# Shaping an antibody against a PadR family regulator

The starting design is an antibody Fv whose third heavy-chain loop lies across an aromatic-rich patch of its target, a PadR family transcriptional regulator from Alphaproteobacteria.

Target: MLRNRKLSNPSRIILAAMLGRRSEWPHGYELSKATGVGFGTLYPLLMRLEERGFLEARWLESSDGGRPPRHAYRLTNAGVELARVNPPDETRRPASNAIGMTS

Starting design: VH: QVQLVQSGAEVKKPGSSVKVSCKASGGTFEEYAISWVRQAPGQGLEWMGGIIPGDGTVNYAQKFQGRVTITADESTSTAYMELSSLRSEDTAVYYCARSDIDMPPGFLGDVWGQGTMVTVSS VL: QSVLTQPPSVSGAPGQRVTISCTGGNSNIGSKFYVHWYQQLPGAAPKLLIYGNKLPHSGVPDRFSGSQSGTSASLAITGLQADDEADYYCQSFDLSDLASFFGGGTQLTVL

Here is the predicted structure of the unmutated complex.
Amino acid sequence: MLRNRKLSNPSRIILAAMLGRRSEWPHGYELSKATGVGFGTLYPLLMRLEERGFLEARWLESSDGGRPPRHAYRLTNAGVELARVNPPDETRRPASNAIGMTS
Amino acid sequence: QVQLVQSGAEVKKPGSSVKVSCKASGGTFEEYAISWVRQAPGQGLEWMGGIIPGDGTVNYAQKFQGRVTITADESTSTAYMELSSLRSEDTAVYYCARSDIDMPPGFLGDVWGQGTMVTVSS
Amino acid sequence: QSVLTQPPSVSGAPGQRVTISCTGGNSNIGSKFYVHWYQQLPGAAPKLLIYGNKLPHSGVPDRFSGSQSGTSASLAITGLQADDEADYYCQSFDLSDLASFFGGGTQLTVL
Repeated sequence: MLRNRKLSNPSRIILAAMLGRRSEWPHGYELSKATGVGFGTLYPLLMRLEERGFLEARWLESSDGGRPPRHAYRLTNAGVELARVNPPDETRRPASNAIGMTS
Repeated sequence: QVQLVQSGAEVKKPGSSVKVSCKASGGTFEEYAISWVRQAPGQGLEWMGGIIPGDGTVNYAQKFQGRVTITADESTSTAYMELSSLRSEDTAVYYCARSDIDMPPGFLGDVWGQGTMVTVSS
Repeated sequence: QSVLTQPPSVSGAPGQRVTISCTGGNSNIGSKFYVHWYQQLPGAAPKLLIYGNKLPHSGVPDRFSGSQSGTSASLAITGLQADDEADYYCQSFDLSDLASFFGGGTQLTVL
């Protein structure tokens, strides 16, 4: 684990949302809608968390047949632990929640 | 059946700008990301940038930062790429490509436009 | 210079197997970012062949396959046909640059 380095508030928000859905495999779109974190922030965050072993990803088949399978995410056991010790900062949530949708 | 139809070929002078359009049909435009890729004559493919029309997120390749502007109009299902301060080395075919927004980050597309030839003649 | 390196050309006889390599580094393929493969026939737009290292796009024959190991990926084509003569590109994401990159492309010739 990194030495006492705090996670960004968008990271904490995403981790909390995924912790509440531990048995599910949400897509990035679903996470963006549920959290208000915009894609420009969300996808680099998901990529970094997966690279560090806190998320796992898999391909899920599209029901539309003509679309390619979609990428979905789930916390690893390490990710669950990370989420539990890094809850969202309530004093910073409004600003972080607005960042992806600033206008 | 999704198609991407690009605007026609253009001939430009150095120092000018070009704006290429990419119209999507047969799908929900907001569920996709649009990337722009170019290919100079006899050369390989080069990613320029992309946009997520649903929330307006835009990313640019560092090489084009400051010269490229990528936009989208959801009401017409059309993405645009504008390249300014054109030089002769910008002569290329410019492609748009579509990816499902839930594809892994970095994936560029399962549907490609036909390409738009831009010739910069000094 | 491309972040991803491909051989400039490969060749094979009809019916044979060829492979096309794609070598990256720790900030892209080595960080588990997927490799995608595109075919570009002469005069045409690129076409997706393989995504997610090894998953075939709809309609792509089983004789096209992809694999990844370490910082490298490979596209294999078996049962080589004249219609396979094309340029092939690998593509991935680089975390250091926060950008997508193509390999330099490989011209496949069927002899």

The prefixes H: and L: mark the antibody's heavy and light chains, each numbered sequentially; target residues have no prefix. The central loop meets Tyr29, Tyr43 and His71, the second heavy-chain loop holds Phe39 and Gly40, and the light chain covers Met47 and Trp59. All structures here are computed, and every outcome is judged from the modelled interface rather than measured.

1. The first mutant has glycine in place of H:Asp55, arginine in place of L:Ser31 and serine in place of L:Tyr51. The originals respectively hydrogen-bond to Phe39's backbone, graze Glu51 and lean on Trp59. Predicted affinity falls, so the starting design remains the baseline. No reliable pose emerges, leaving the cause uncertain.

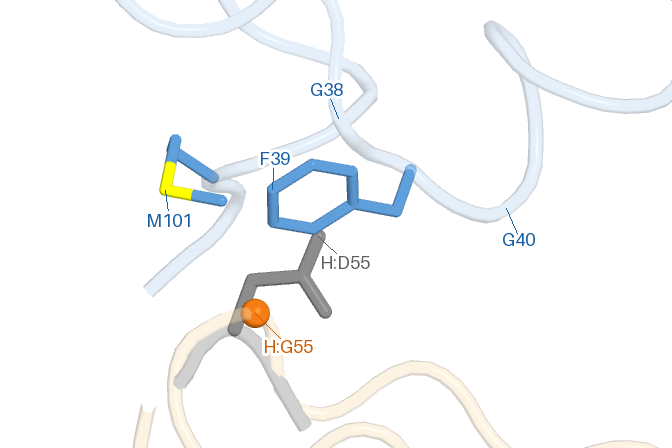
Glycine in place of H:Asp55, overlaid on the earlier pose near Phe39 and Gly40, with old in gray, new in orange and target in blue. Only one of the repeated predictions is pictured each time, with dashes for its possible hydrogen bonds; some don't hold up in repeat predictions, and the text doesn't count them.

2. Next come asparagine in place of H:Thr57, which hydrogen-bonds to Gly40's backbone, and glycine in place of L:Phe93, which touches Met47. The pair is predicted to be harmless, but is not kept. Both interactions fade while L:Leu98 reaches Pro44, perhaps compensating.

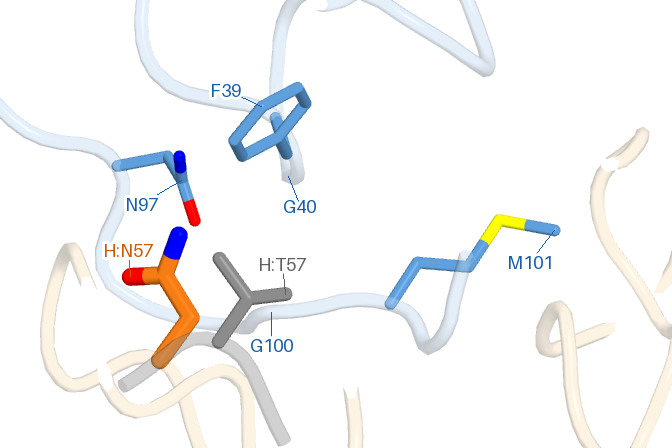
Asparagine in place of H:Thr57, beside Phe39 and Gly40.

3. This mutant puts arginine in place of L:Lys32, which has no lasting partner, and tyrosine in place of L:Leu55, which touches Trp59. It outperforms in silico and becomes the baseline. Arginine meets Glu50 and Glu51, hydrogen-bonding to the former's backbone; tyrosine keeps Trp59, and L:Leu98 gains Pro44. The broader light-chain footprint may help.

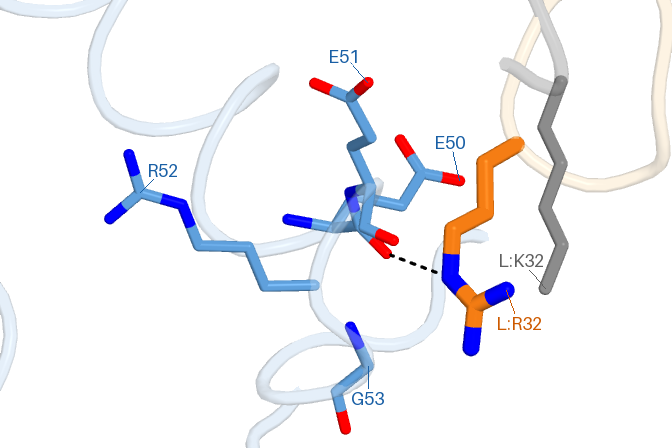
Arginine in place of L:Lys32, near Glu50 and Glu51.

4. Glutamate goes in place of H:Asp55, leucine in place of H:Ile101 and isoleucine in place of L:Leu95. The aspartate holds Phe39; H:Ile101 contacts Tyr29, Phe39 and Tyr43; L:Leu95 meets Met47 and Arg48. Predicted affinity is about level, and the baseline stays. Glutamate takes over H:Thr57's bond to Gly40, while the other replacements make narrower contacts, so gains and losses plausibly cancel.

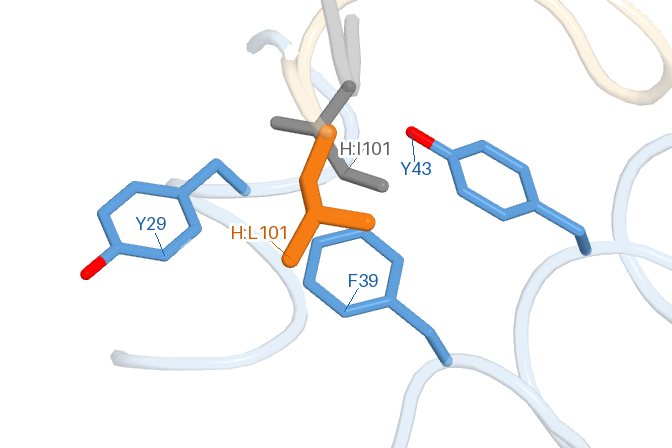
Leucine in place of H:Ile101, among Tyr29, Phe39 and Tyr43.

5. The central loop receives leucine in place of H:Ile101, serine in place of H:Asp102 and alanine in place of H:Asp110. The isoleucine sits among the aromatics, H:Asp102 bonds to Gly28, Tyr29, Tyr43, Arg70 and His71, and H:Asp110 touches Pro68. The modelled interaction gets stronger, and all three carry forward. The pose shifts, with leucine against Tyr29 and serine keeping the backbone bond to His71. Contacts are mostly lost, so they do not explain the gain.

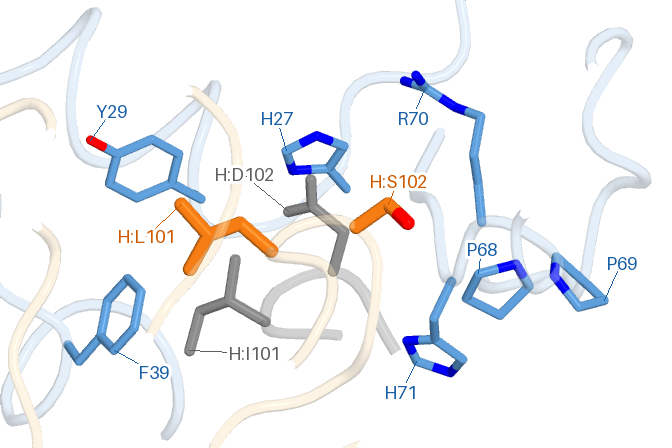
Serine in place of H:Asp102 and leucine in place of H:Ile101, near His27, Tyr29 and His71.

6. Lysine goes in place of L:Phe33, which rests on Met47, and leucine in place of L:Tyr55, which rests on Trp59. Predicted affinity rises, making this the baseline. Both contacts survive, lysine adds a salt bridge to Glu51, and the heavy chain regains hydrogen bonds to Phe39 and Gly40. Lysine may suit this spot by offering methionine a hydrocarbon stem and glutamate a charged tip.

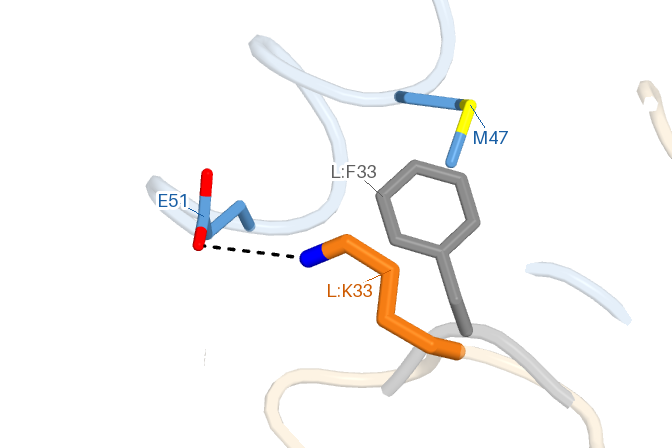
Lysine in place of L:Phe33, by Met47 and Glu51, with the old binder overlaid on the new pose.

7. Here arginine stands in place of L:Ser31, which lacks a consistent contact, and lysine in place of L:Tyr51, a framework residue against Trp59 and Pro69. Predicted affinity is much lower, and both are discarded. Arginine finds no partner, while lysine keeps the tyrosine's neighbours. Losing the ring may hurt, as in the first mutant, but both mutants also carry this arginine.

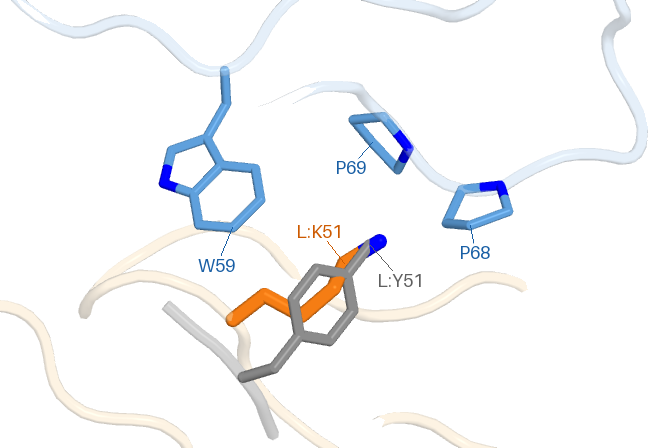
Lysine in place of L:Tyr51, beside Trp59 and Pro69.

8. Arginine in place of L:Lys33, partner to Met47 and Glu51, accompanies isoleucine in place of L:Leu95, which spans Pro44, Met47 and Arg48. The modelled interaction hardly changes, and the baseline holds. Both replacements touch Met47, and the salt bridge moves to Glu50, suggesting that either glutamate can serve.

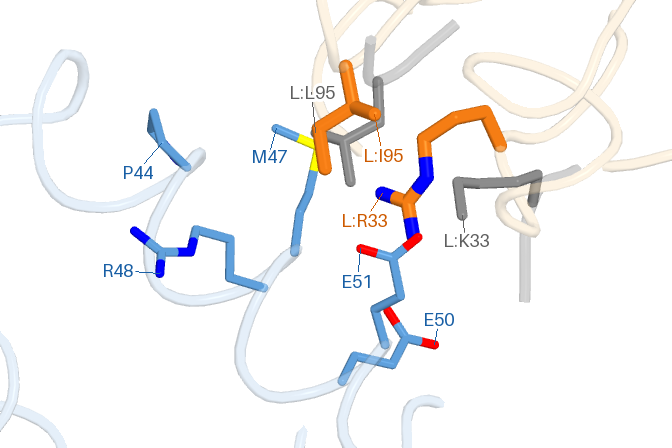
Isoleucine in place of L:Leu95 and arginine in place of L:Lys33, around Met47, Glu50 and Glu51.

9. Lysine returns in place of L:Arg32, which forms a salt bridge with Glu50, alongside tyrosine in place of L:Phe93, which touches Met47. The pair is predicted to be helpful and joins the baseline. Each keeps its neighbour, but the salt bridge disappears, so the contacts offer no clear explanation.

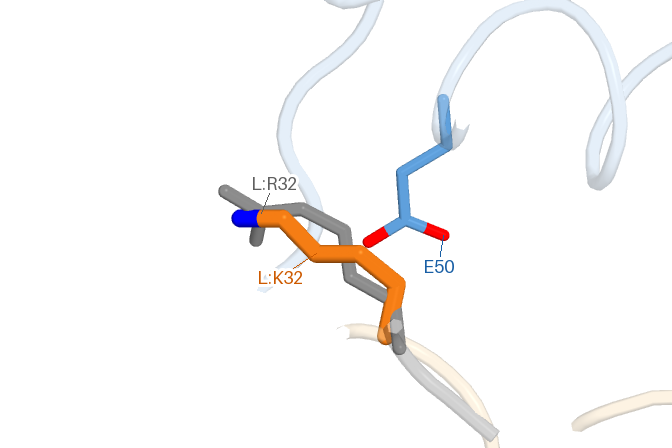
Lysine in place of L:Arg32, next to Glu50.

10. This mutant has tyrosine in place of H:Ser102, which meets His27 and His71, and phenylalanine in place of L:Tyr34, which hydrogen-bonds to Trp59 and His71. It underperforms in silico and is dropped. The new tyrosine reaches Arg67 and Arg70, but the pose shifts, H:Leu101 loses its backbone bond to Tyr29, and phenylalanine lacks the hydrogen-bonding hydroxyl. Either added bulk or missing bonds could be responsible.

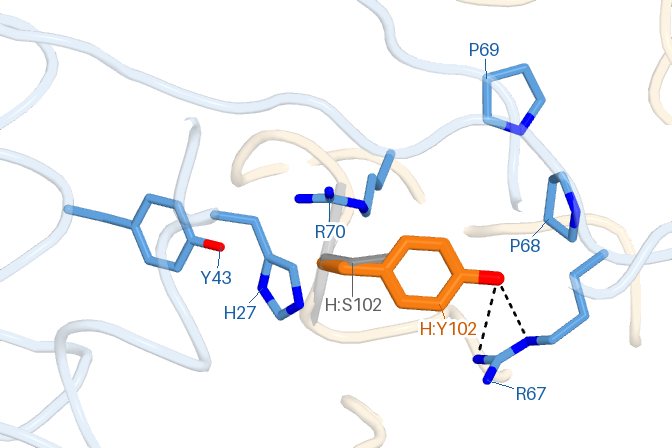
Tyrosine in place of H:Ser102, near His27, Arg67 and Arg70.

11. Aspartate goes in place of H:Glu31, which touches Tyr29, and asparagine in place of L:Tyr34, partner to Trp59 and His71. The modelled interaction gets weaker; neither is kept. Aspartate hydrogen-bonds to Tyr29, and asparagine preserves the tyrosine's hydrogen bonds but no longer nestles against His71. The Glu51 salt bridge and H:Leu101's bond to Tyr29 vanish. Perhaps L:Tyr34 needs both ring and hydroxyl.

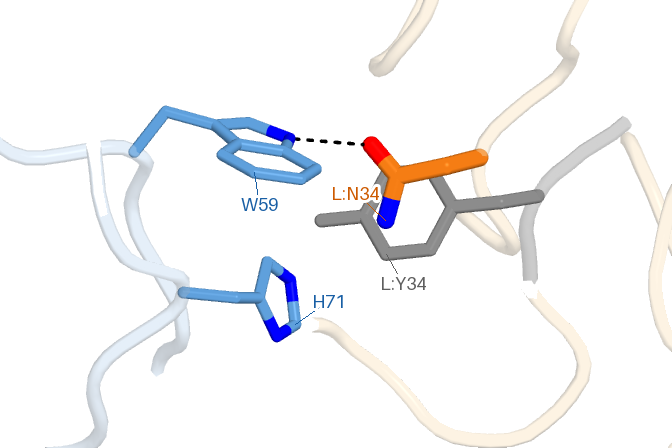
Asparagine in place of L:Tyr34, beside Trp59 and His71.

12. The heavy chain takes aspartate in place of H:Glu31, isoleucine in place of H:Asp55 and valine in place of H:Leu101. The originals respectively touch Tyr29, bond to Phe39's backbone, and engage Tyr29, Phe39 and Tyr43. Predicted affinity falls sharply, and the baseline stands. In a shifted pose, aspartate only skims Tyr29, while isoleucine meets Tyr29, Phe39 and the target's Lys33. Hydrogen bonds to Tyr29, Phe39, Gly40 and Tyr43 disappear, probably outweighing the added packing.

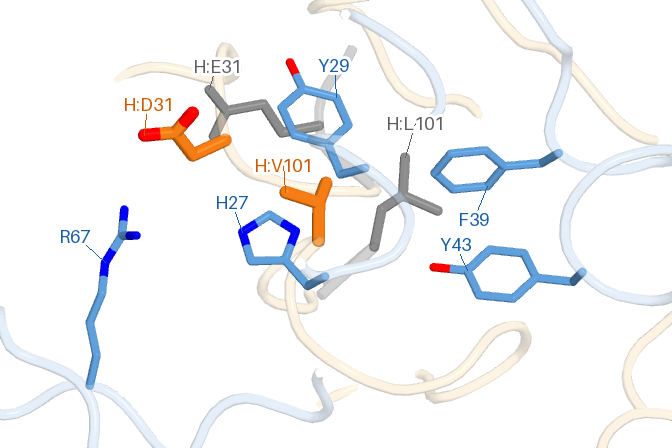
Valine in place of H:Leu101 and aspartate in place of H:Glu31, near Tyr29, Phe39 and Tyr43.

13. Isoleucine in place of L:Gly52, which brushes Trp59, comes with valine in place of L:Leu55, which lies against it. The pair is predicted to be very harmful and is set aside. Isoleucine contacts Trp59, valine loses it, and the pose shifts, breaking heavy-chain bonds to Tyr29 and Gly40. Filling the space beside glycine may push the partners out of alignment.

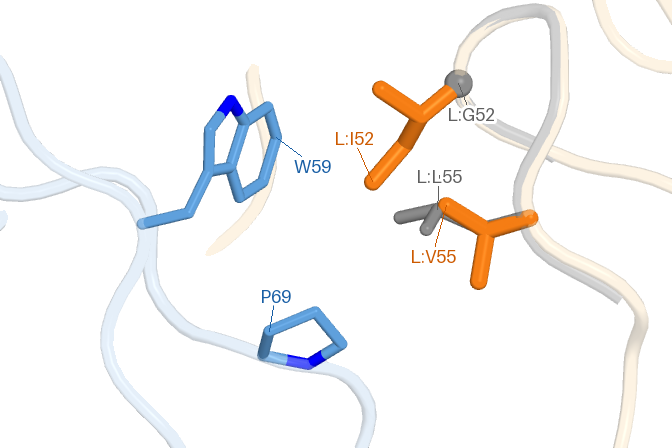
Isoleucine in place of L:Gly52 and valine in place of L:Leu55, by Trp59 and Pro69, with the old binder overlaid on the new pose.

14. Aspartate returns in place of H:Ser102, neighbour to His27 and His71, with tyrosine in place of L:Lys33, partner to Met47 and Glu51. Predicted affinity is lower, leaving the baseline intact. Aspartate pairs with Arg67 and tyrosine keeps Met47, but the Glu51 salt bridge and H:Leu101's bond to Tyr29 are lost, possibly a poor trade.

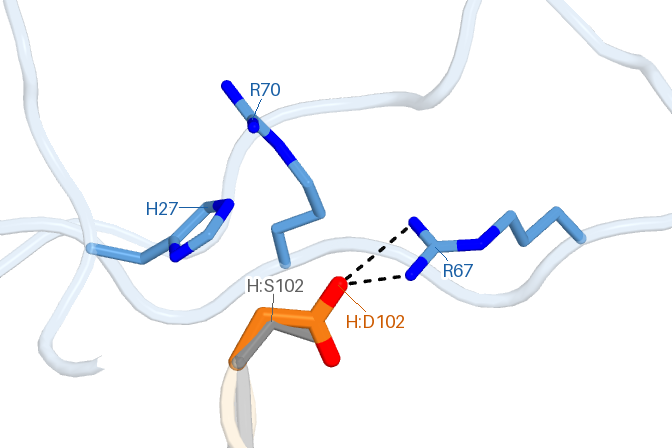
Aspartate in place of H:Ser102, among His27, Arg67 and Arg70.

15. Threonine goes in place of H:Pro105, which sits against Tyr43 and Met47, and alanine in place of L:Gly52, at the edge of Trp59. The modelled interaction gets far weaker, and neither carries forward. Alanine contacts Trp59, threonine merely grazes Tyr43, and bonds to Tyr29 and Gly40 break. Losing proline's rigidity, crowding Trp59, or both may be the cause.

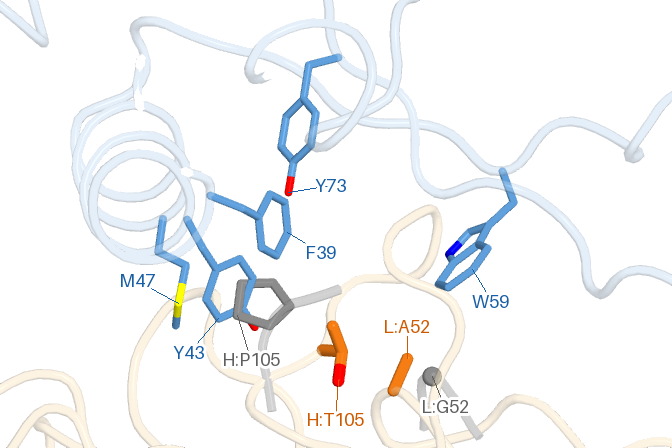
Threonine in place of H:Pro105 and alanine in place of L:Gly52, near Tyr43, Met47 and Trp59.

The best design is mutant 9, with much higher predicted affinity than the start. Its net changes are H:Leu101, H:Ser102, H:Ala110, L:Lys33 and L:Tyr93.

Final design: VH: QVQLVQSGAEVKKPGSSVKVSCKASGGTFEEYAISWVRQAPGQGLEWMGGIIPGDGTVNYAQKFQGRVTITADESTSTAYMELSSLRSEDTAVYYCARSDLSMPPGFLGAVWGQGTMVTVSS VL: QSVLTQPPSVSGAPGQRVTISCTGGNSNIGSKKYVHWYQQLPGAAPKLLIYGNKLPHSGVPDRFSGSQSGTSASLAITGLQADDEADYYCQSYDLSDLASFFGGGTQLTVL

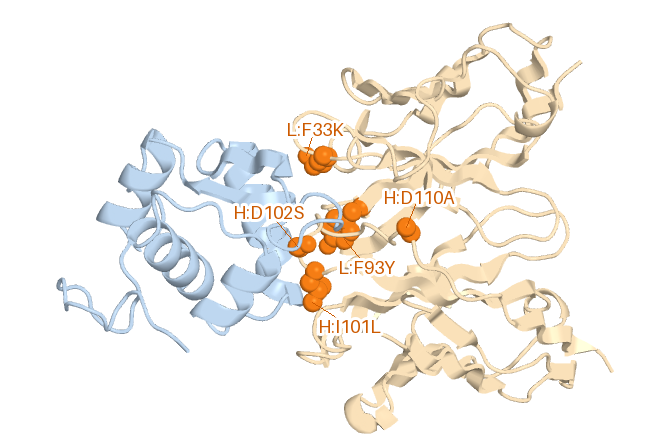
The final complex, with the target pale blue, the binder pale orange and side chains that differ from the start as orange spheres.

The predictions favor a central loop that combines hydrophobic packing with backbone hydrogen bonds: H:Leu101 at Tyr29 and Phe39, a small H:Ser102 at His71, and H:Pro105 against Tyr43 and Met47. Polar H:Asp55 and H:Thr57 hold the backbone of Phe39 and Gly40. On the light chain, they favor aromatic L:Tyr34 and L:Tyr51 around Trp59, room left by L:Gly52, and a long, positive side chain like L:Lys33 reaching past Met47 to the glutamates. Because every mutant combines changes, these preferences are inferences. They argue against adding bulk at L:Gly52, removing either of those tyrosines, or gaining side-chain contacts at the expense of the backbone bond to Tyr29.